# Refining a nanobody against a helical Hpt domain

The surface this nanobody covers is built from helices, with exposed hydrophobic side chains bordered by acidic and polar ones. It belongs to an Hpt domain-containing protein from Rhodobacterales.

Target sequence: MIDWAQVDELRDDMGDAFADIVAVFLEEVTEGLAQLDDCNDDGALAAGLHFLKGAALNLGFRDFATLCAEGEHQANAGRGGQVDLAAIRRCHATSREQFLAGLAQRAA

Starting nanobody: QVQLQESGGGLVQAGGSLRLSCAVSGIHRATFQDYWYRQAPGKQRELVAIIGWVFKSYYADSAKGRFTISRDNTKNTVYLQMDNLKPEDTAVYYCNAWEGYLRYWGQGTQVTVSS

This is the structural model for those sequences.
Amino acid sequence: MIDWAQVDELRDDMGDAFADIVAVFLEEVTEGLAQLDDCNDDGALAAGLHFLKGAALNLGFRDFATLCAEGEHQANAGRGGQVDLAAIRRCHATSREQFLAGLAQRAA
Amino acid sequence: QVQLQESGGGLVQAGGSLRLSCAVSGIHRATFQDYWYRQAPGKQRELVAIIGWVFKSYYADSAKGRFTISRDNTKNTVYLQMDNLKPEDTAVYYCNAWEGYLRYWGQGTQVTVSS
């Protein structure tokens, strides 16, 4: 589910830069997710999930941000091995599809 | 408290170079995206460059090939290297840092490029 009120705030704040900033956030989330596979310890995993949470909140990816926050908490508690990365990746894919479809609909 | 302070602006002849710095205090730099904007008198503020968490950079068309954004997390400082400056680059340059929903702006530094 996409928080479109947050997306509208981002658009208002960024004006003409909105499309560029959205493109950067989308790329950062995709690359950040890919880099989670390279995390060798709980500290690195927590930092990556913390970043993904922040980027997700700006894009209105509410459910994705919640899963990233939960994973961050688990990693900080020394339970990084229990973080369900598959669920996080699925939620990102769904959120990205909904966001892009909704963004195209609102532009038309 | 979070503070952003730009520096490095000034007067330079066309074709010259300047390096802008944005020192940030009071936040964790490693979880932020950082931006440079500029605003010329009577014009809308425009994005110049973006650097993200994985150090991926994005540039507006007006800046590509001439400007370079970089970040030093050990100094909590973001840089904008500006080369081959043109009179059209004259503006107040602002740094902007984002942490989740929170947006922090500096007060700006004047760049003036004389012909």

All structures here are computed, as is every verdict on whether binding rises, falls or holds; nothing is measured. Residues are numbered sequentially along each chain, not by an antibody scheme. Each candidate makes substitutions in the baseline, the best nanobody so far, and is compared with it.

## The CDR3 edge and the acidic helix

We begin with Tyr101 to Asp in CDR3, where the tyrosine rests against the target's Gln6 and Leu57. The prediction for this variant is no gain and no loss, so the baseline stays. Aspartate keeps only the Leu57 contact, suggesting that this edge position does not depend on an aromatic ring.

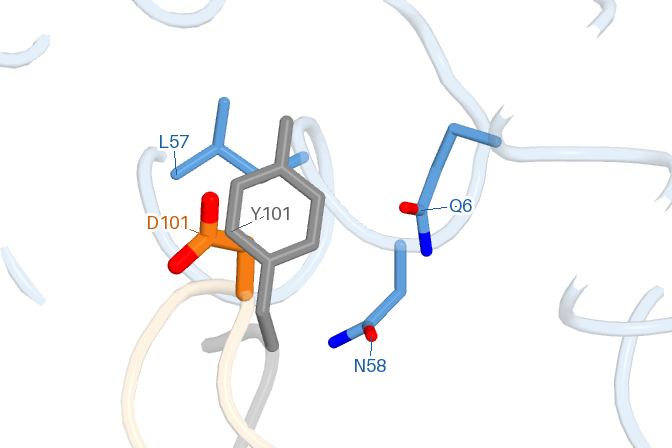
Tyr101 to Asp, with the old side chain gray, the new one orange, and target residues Gln6, Leu57 and Asn58 blue. Throughout, dashed lines are the polar contacts of just the one model drawn; the text follows the consensus of the predictions, so the two can differ.

Next, Ile50 to Leu changes a CDR2 residue touching target Val24, while Tyr101 to Phe removes the tyrosine's hydroxyl. For this pair, modelled binding persists about unchanged, and neither is kept. Leu50 only grazes target Ile21 and Val24, and Phe101 retains Leu57. Both substitutions preserve nonpolar bulk, which may explain the tolerance, although binder Gly100 loses its backbone hydrogen bond to target Asn58.

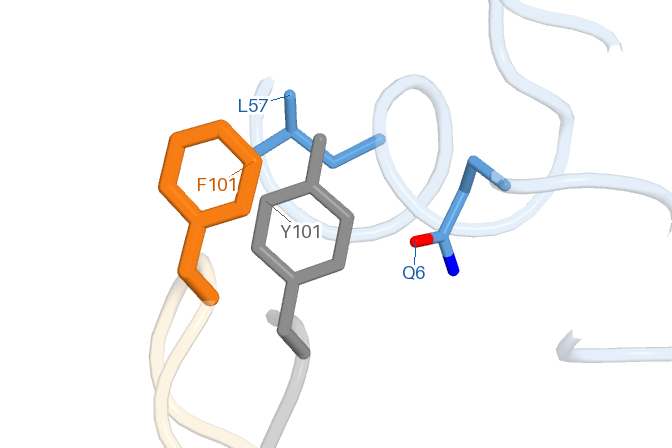
Tyr101 to Phe beside target Gln6 and Leu57.

Lys56 to Asn removes a CDR2 charge that forms salt bridges with target Glu27 and Glu31. This candidate is expected to bind much like the baseline and is set aside. Asparagine hydrogen-bonds to target Glu28 and Glu31 instead, so a neutral donor appears to serve this acidic stretch about as well.

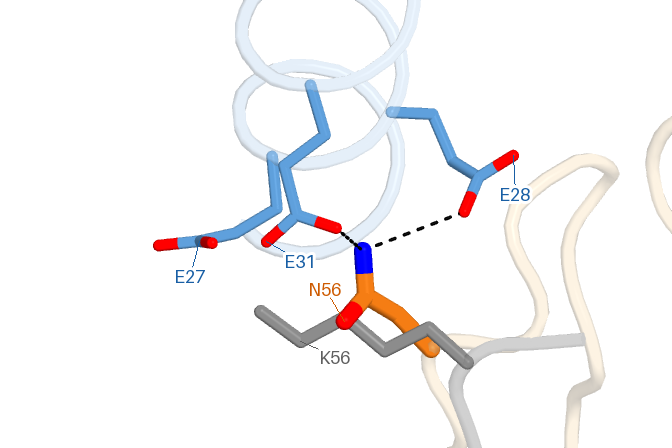
Lys56 to Asn near target Glu27, Glu28 and Glu31.

Val54 to Phe enlarges a CDR2 residue that touches target Gln35 and hydrogen-bonds to Glu28 through its backbone. This variant is a keeper, predicted to bind better, and becomes the baseline. Phenylalanine preserves that bond and lies against target Glu28, Glu31, Gly32, Gln35 and Phe51. Because Gly32 has no side chain, it probably leaves a hollow in the helix surface that a ring fills better than valine.

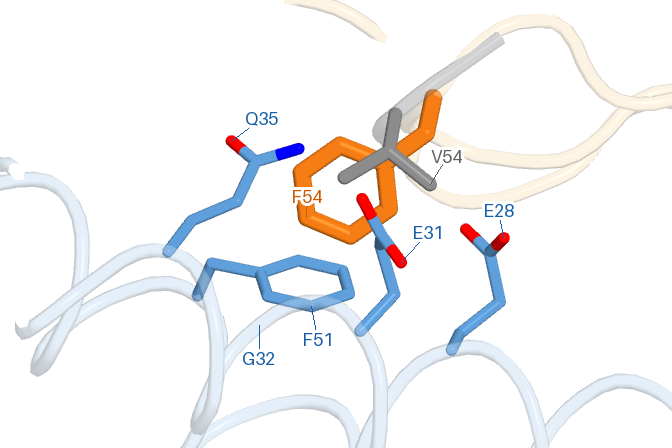
Val54 to Phe among target Glu28, Glu31, Gly32, Gln35 and Phe51.

## CDR3 and the target's N-terminal helix

One candidate combines Arg29 to Tyr, Tyr101 to Trp and Arg103 to Asn. In the baseline, Arg29 of CDR1 hydrogen-bonds to target His50, Tyr101 touches Leu57, and Arg103 forms a salt bridge with Asp13. For this trio, predicted binding deteriorates sharply, and it is rejected. The model cannot place the nanobody reliably, so there are no new contacts to interpret and no way to single out a cause.

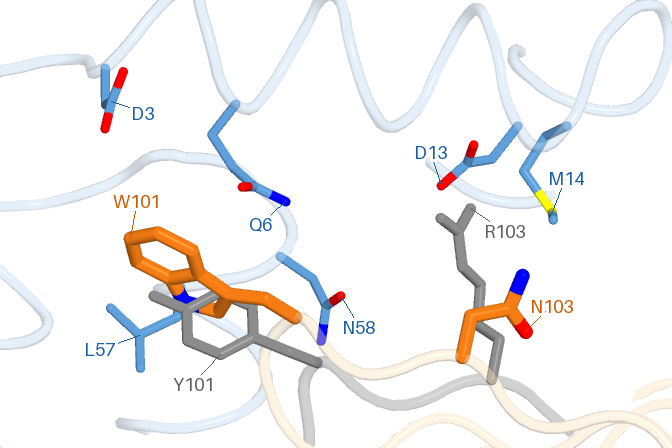
Tyr101 to Trp and Arg103 to Asn, with target residues including Gln6, Asp13, Leu57 and Asn58.

Trp98 to Gln replaces the CDR3 ring that spans target Leu10, Met14, Phe25 and Asn58. The nanobody is expected to bind far more loosely, and tryptophan stays. No trustworthy arrangement of the complex emerges. Since this is a lone substitution, Trp98 looks like an anchor: a slimmer, polar glutamine presumably cannot cover such a hydrophobic patch.

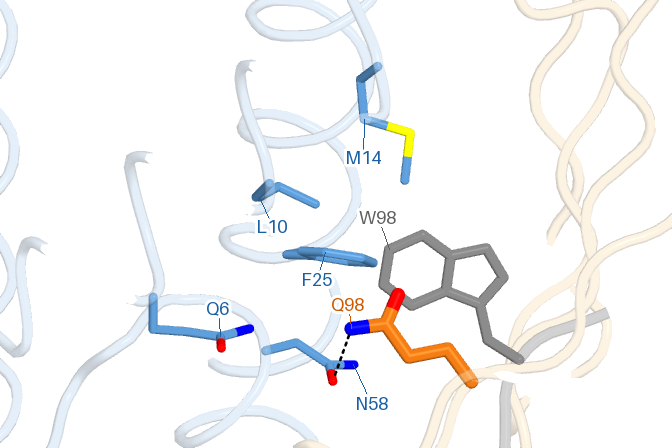
Trp98 to Gln, with target Gln6, Leu10, Met14, Phe25 and Asn58.

## CDR1 and CDR2 across the helical face

Gly52 to Leu and Ser57 to Thr both alter CDR2. The glycine only brushes target Glu28, and the serine has no consistent partner. This variant is dropped, with weaker predicted binding. Leu52 reaches target Val24, Phe25 and Glu28, while Thr57 stays out of contact. However, the nanobody shifts and its Arg29 leaves target His50, which hints that the leucine makes room by displacing the binder.

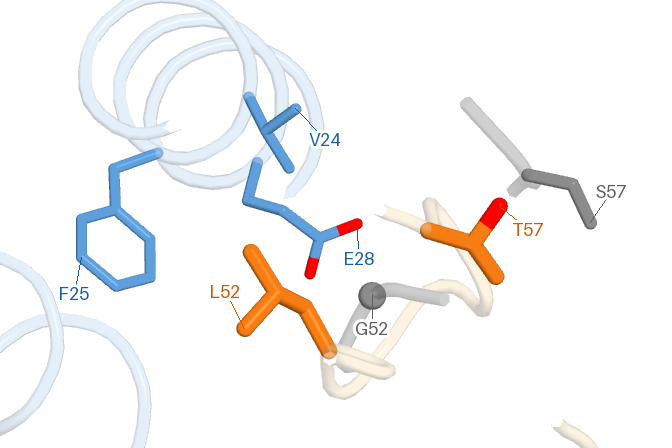
Gly52 to Leu and Ser57 to Thr, with target Val24, Phe25 and Glu28.

Gly52 to Leu is then paired with Gly100 to Ala, at the CDR3 glycine whose backbone bonds to target Asn58. Here computed binding declines, and the baseline stands. Leucine meets target Val24 and Glu28, alanine has no stable contact, and the nanobody again moves. Binder Trp53 also loses its backbone bond to Glu28, consistent with crowding around CDR2.

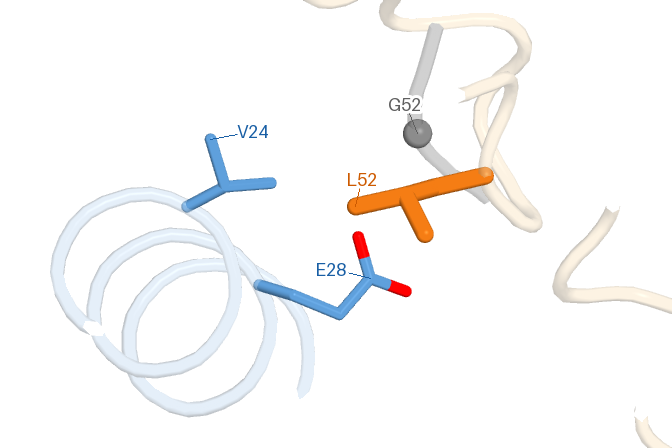
Gly52 to Leu beside target Val24 and Glu28.

Phe32 to Pro changes a CDR1 residue lying against target Gly54. This candidate is predicted to bind more loosely and is discarded. Proline touches target Phe51 as well as Gly54, but the binder settles differently, and its Arg29 trades a hydrogen bond to target His50 for one to Asn76. Proline's restricted backbone may reshape the loop.

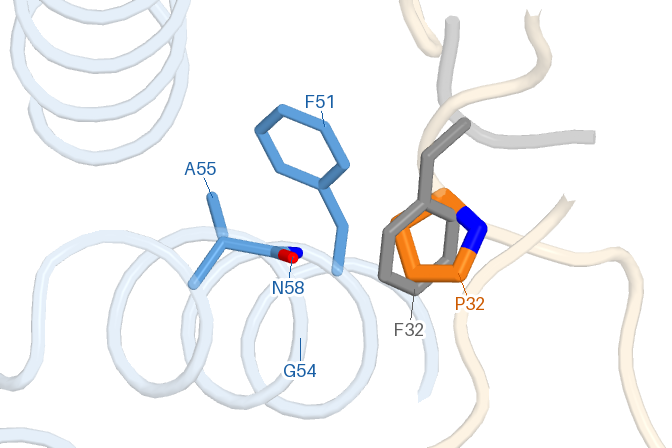
Phe32 to Pro near target Phe51, Gly54, Ala55 and Asn58.

Gln33 to Phe, Gly100 to Ala and Tyr101 to Asp come together, at residues that contact target Phe25, Asn58 and Leu57, respectively. The variant shows no real gain or loss in predicted binding and is not adopted. Phe33 adds a contact with target Glu28, while Ala100 only skims Gly54 and Asn58, and Asp101 disengages. A gain in CDR1 could be offsetting losses in CDR3, or each change could be nearly neutral.

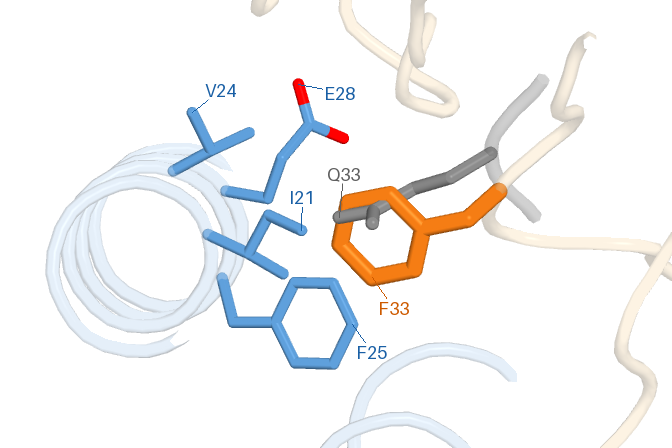
Gln33 to Phe with target Ile21, Val24, Phe25 and Glu28.

Tyr58 to Val accompanies Tyr101 to Trp. Tyr58, in CDR2, lies on target Val24 and hydrogen-bonds to Glu27, while Tyr101 touches Leu57. For this pair, binding is expected to deteriorate, so both tyrosines remain. The modelled placement is too uncertain to read. Trp101 has now appeared in two such candidates, which makes it a suspect, but it is never tested alone.

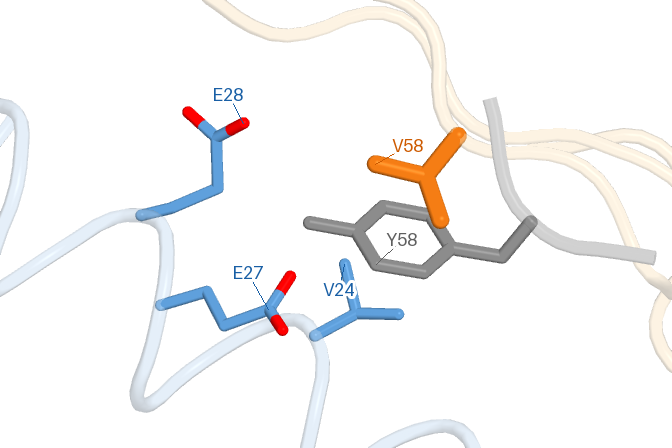
Tyr58 to Val, with target Val24, Glu27 and Glu28.

Gly52 to Leu now appears by itself, replacing the glycine that skirts target Glu28. The nanobody is predicted to bind more loosely, and glycine is retained. Leucine presses on target Val24, Phe25 and Glu28, the binder is displaced, and its Arg29 loses the hydrogen bond to target His50. This substitution is therefore enough to cause a decline, probably because there is too little room. New contacts do not guarantee a better fit.

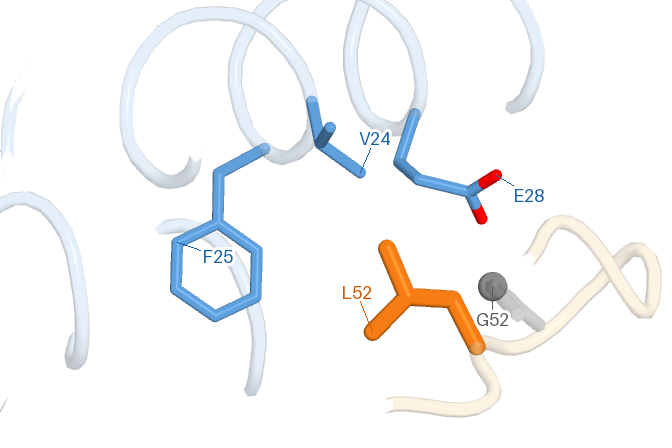
Gly52 to Leu against target Val24, Phe25 and Glu28.

Gln33 to Phe and Gly100 to Ala, at the contacts with target Phe25 and Asn58, are joined by Glu99 to Asp, at a residue with no regular partner. The computed verdict is neither gain nor loss, and the baseline holds. Phe33 covers target Val24, Phe25 and Glu28, Ala100 keeps the backbone bond to Asn58, and Asp99 stays free. The ring seems to fit, though its added contacts bring no evident benefit in this combination.

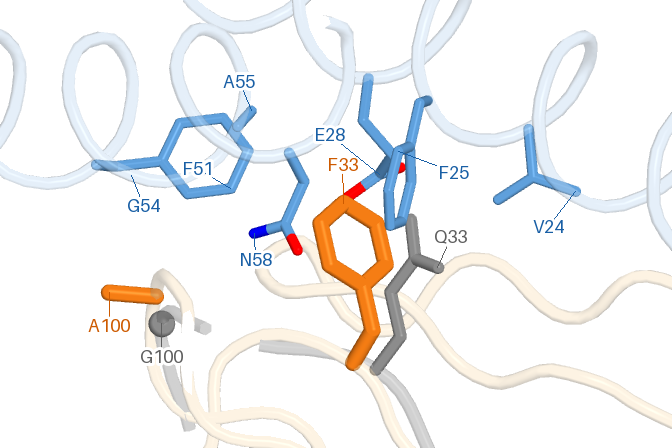
Gln33 to Phe and Gly100 to Ala, with target residues including Val24, Phe25, Glu28 and Asn58.

## The hydrophobic patch and target Asn58

Tyr35 to Phe, Ile50 to Leu and Gly100 to Asn change residues that contact target Ile21, Val24 and Asn58, respectively. For this variant, predicted binding improves greatly, and all three enter the baseline.

Phe35 lightly touches target Met14 and Phe25, Leu50 covers both Ile21 and Val24, and Asn100 reaches Leu57 while keeping the backbone bond to Asn58. Binder Lys56 also gains a backbone bond to target Glu28. Losing a hydroxyl beside a hydrophobic patch and adding a side chain near Leu57 could both help, but no substitution can take individual credit. Leu50 was part of a neutral pair earlier.

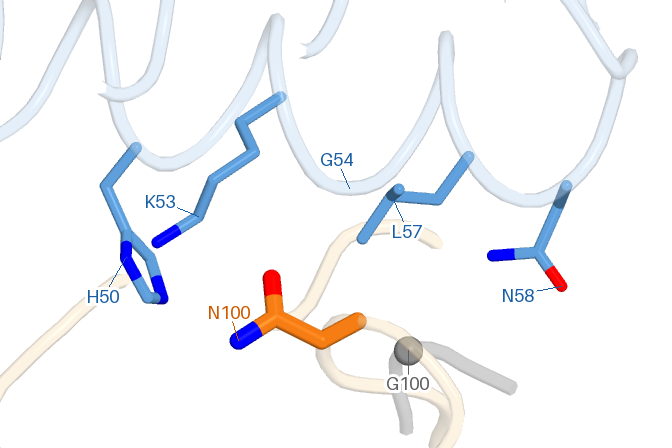
Gly100 to Asn near target His50, Lys53, Gly54, Leu57 and Asn58.

Gln33 to Phe, beside target Phe25, now comes with Asn100 to Gln, which lengthens the residue touching Leu57 and Asn58. This candidate is expected to bind more tightly and becomes the baseline. Phe33 nestles among target Phe25, Glu28, Phe51 and Ala55, while Gln100 keeps asparagine's partners. Aromatic packing is a plausible contributor, but Phe33 was also in two neutral candidates, so the gain may depend on the new background or on glutamine.

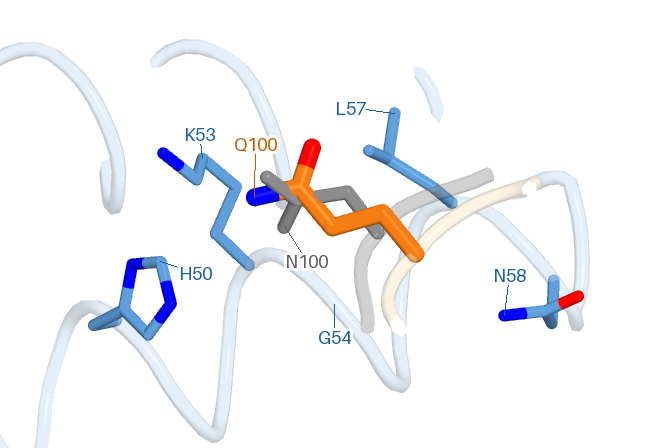
Asn100 to Gln near target His50, Lys53, Gly54, Leu57 and Asn58.

## The loops around the centre

On this baseline, Gly52 to Leu is combined with Tyr101 to Phe. The glycine still grazes target Glu28, and the tyrosine touches Gln6 and Leu57. The variant is dropped, predicted to bind far worse. Phe101 keeps both partners, whereas Leu52 pushes against target Val24, Phe25 and Glu28, and binder Phe33 loses Glu28. Leucine is the likelier cause given its showing alone, though the contacts do not explain the size of the fall.

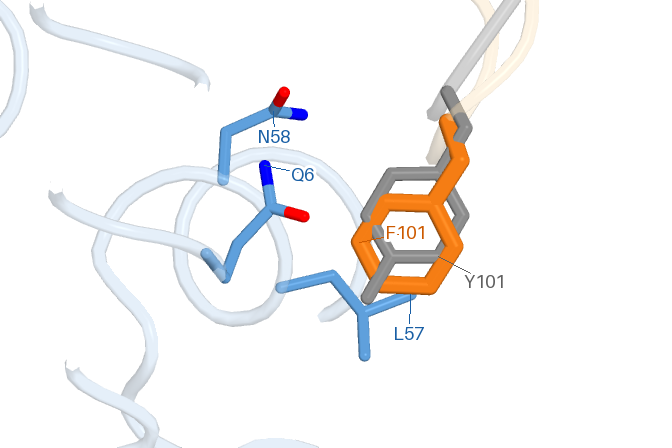
Tyr101 to Phe beside target Gln6, Leu57 and Asn58.

Arg29 to His and Tyr58 to Val alter opposite margins of the interface. Arginine rests on target His50, and tyrosine now lies across Ala17, Asp20 and Ile21. For this pair, modelled binding weakens, and neither is kept. His29 finds no lasting contact, and Val58 touches only target Asp20 and Val24. Both replacements are shorter, so lost reach is a reasonable explanation for either.

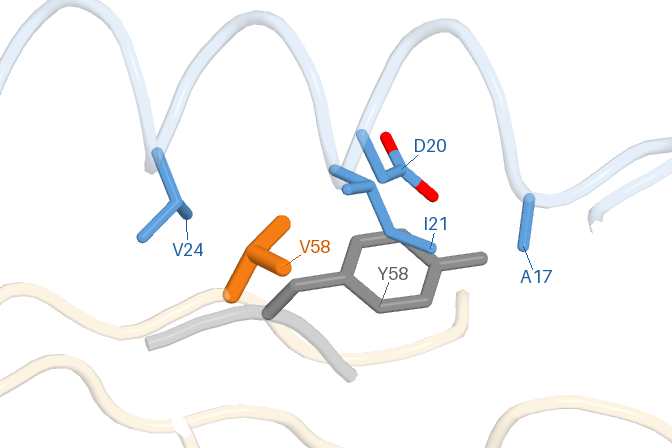
Tyr58 to Val with target Ala17, Asp20, Ile21 and Val24.

Phe32 to Trp, Phe54 to Arg and Gln100 to Asn are made together. Phe32 touches target His50 and Phe51, Phe54 covers the hollow at Gly32, and Gln100 contacts Leu57 and Asn58. This candidate is predicted to bind far more loosely and is rejected.

Trp32 adds a hydrogen bond to the backbone of target Phe51, and Asn100 keeps the same partners. Arg54 hydrogen-bonds to target Gln35 but gives up Gly32 and Phe51. Losing the ring that helped on its own is a likely factor, despite the acidic neighbours available to arginine, although the three effects cannot be separated.

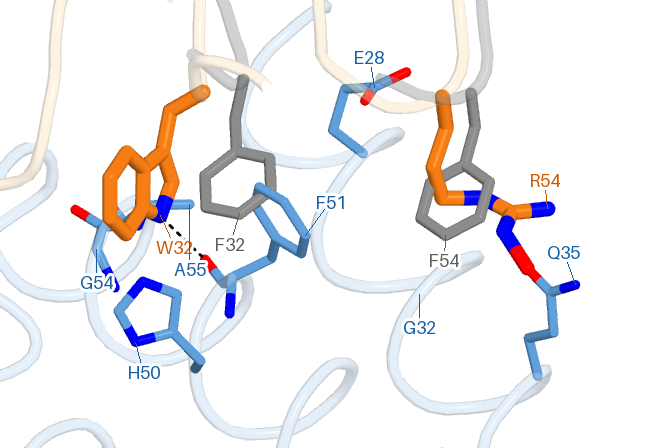
Phe54 to Arg and Phe32 to Trp, with target residues including Gly32, Gln35, His50 and Phe51.

## What the target wants

The best design carries Gln33 to Phe, Tyr35 to Phe, Ile50 to Leu, Val54 to Phe and Gly100 to Gln. It is predicted to bind far better than the starting nanobody, with a confidently modelled interface.

Final nanobody: QVQLQESGGGLVQAGGSLRLSCAVSGIHRATFFDFWYRQAPGKQRELVALIGWFFKSYYADSAKGRFTISRDNTKNTVYLQMDNLKPEDTAVYYCNAWEQYLRYWGQGTQVTVSS

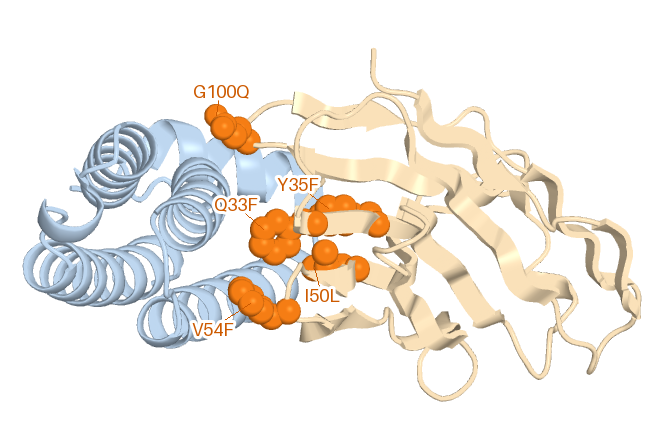
The final complex, with the target pale blue, the binder pale orange, and side chains that differ from the start shown as orange spheres.

The predictions favor large aromatic side chains at two binder positions above all: Trp98 over target Leu10, Met14 and Phe25, and Phe54 over target Gly32 and Phe51. They also favor a nonpolar centre of Phe33, Phe35 and Leu50, together with an amide side chain at position 100 beside target Leu57, though these are supported only in combination.

Backbone hydrogen bonds from CDR2 to target Glu28 and from position 100 to target Asn58 appear worth preserving. There is more freedom at binder position 56, where asparagine can replace lysine, and at 101, which tolerates aspartate or phenylalanine.

The predictions argue against leucine in place of Gly52, proline at 32 and glutamine at 98. With less certainty, they also discourage arginine at 54, tryptophan at 101 and shortening Arg29 or Tyr58. Overall, they favor covering the target's exposed nonpolar surface while leaving the close approach at binder Gly52 free of bulk.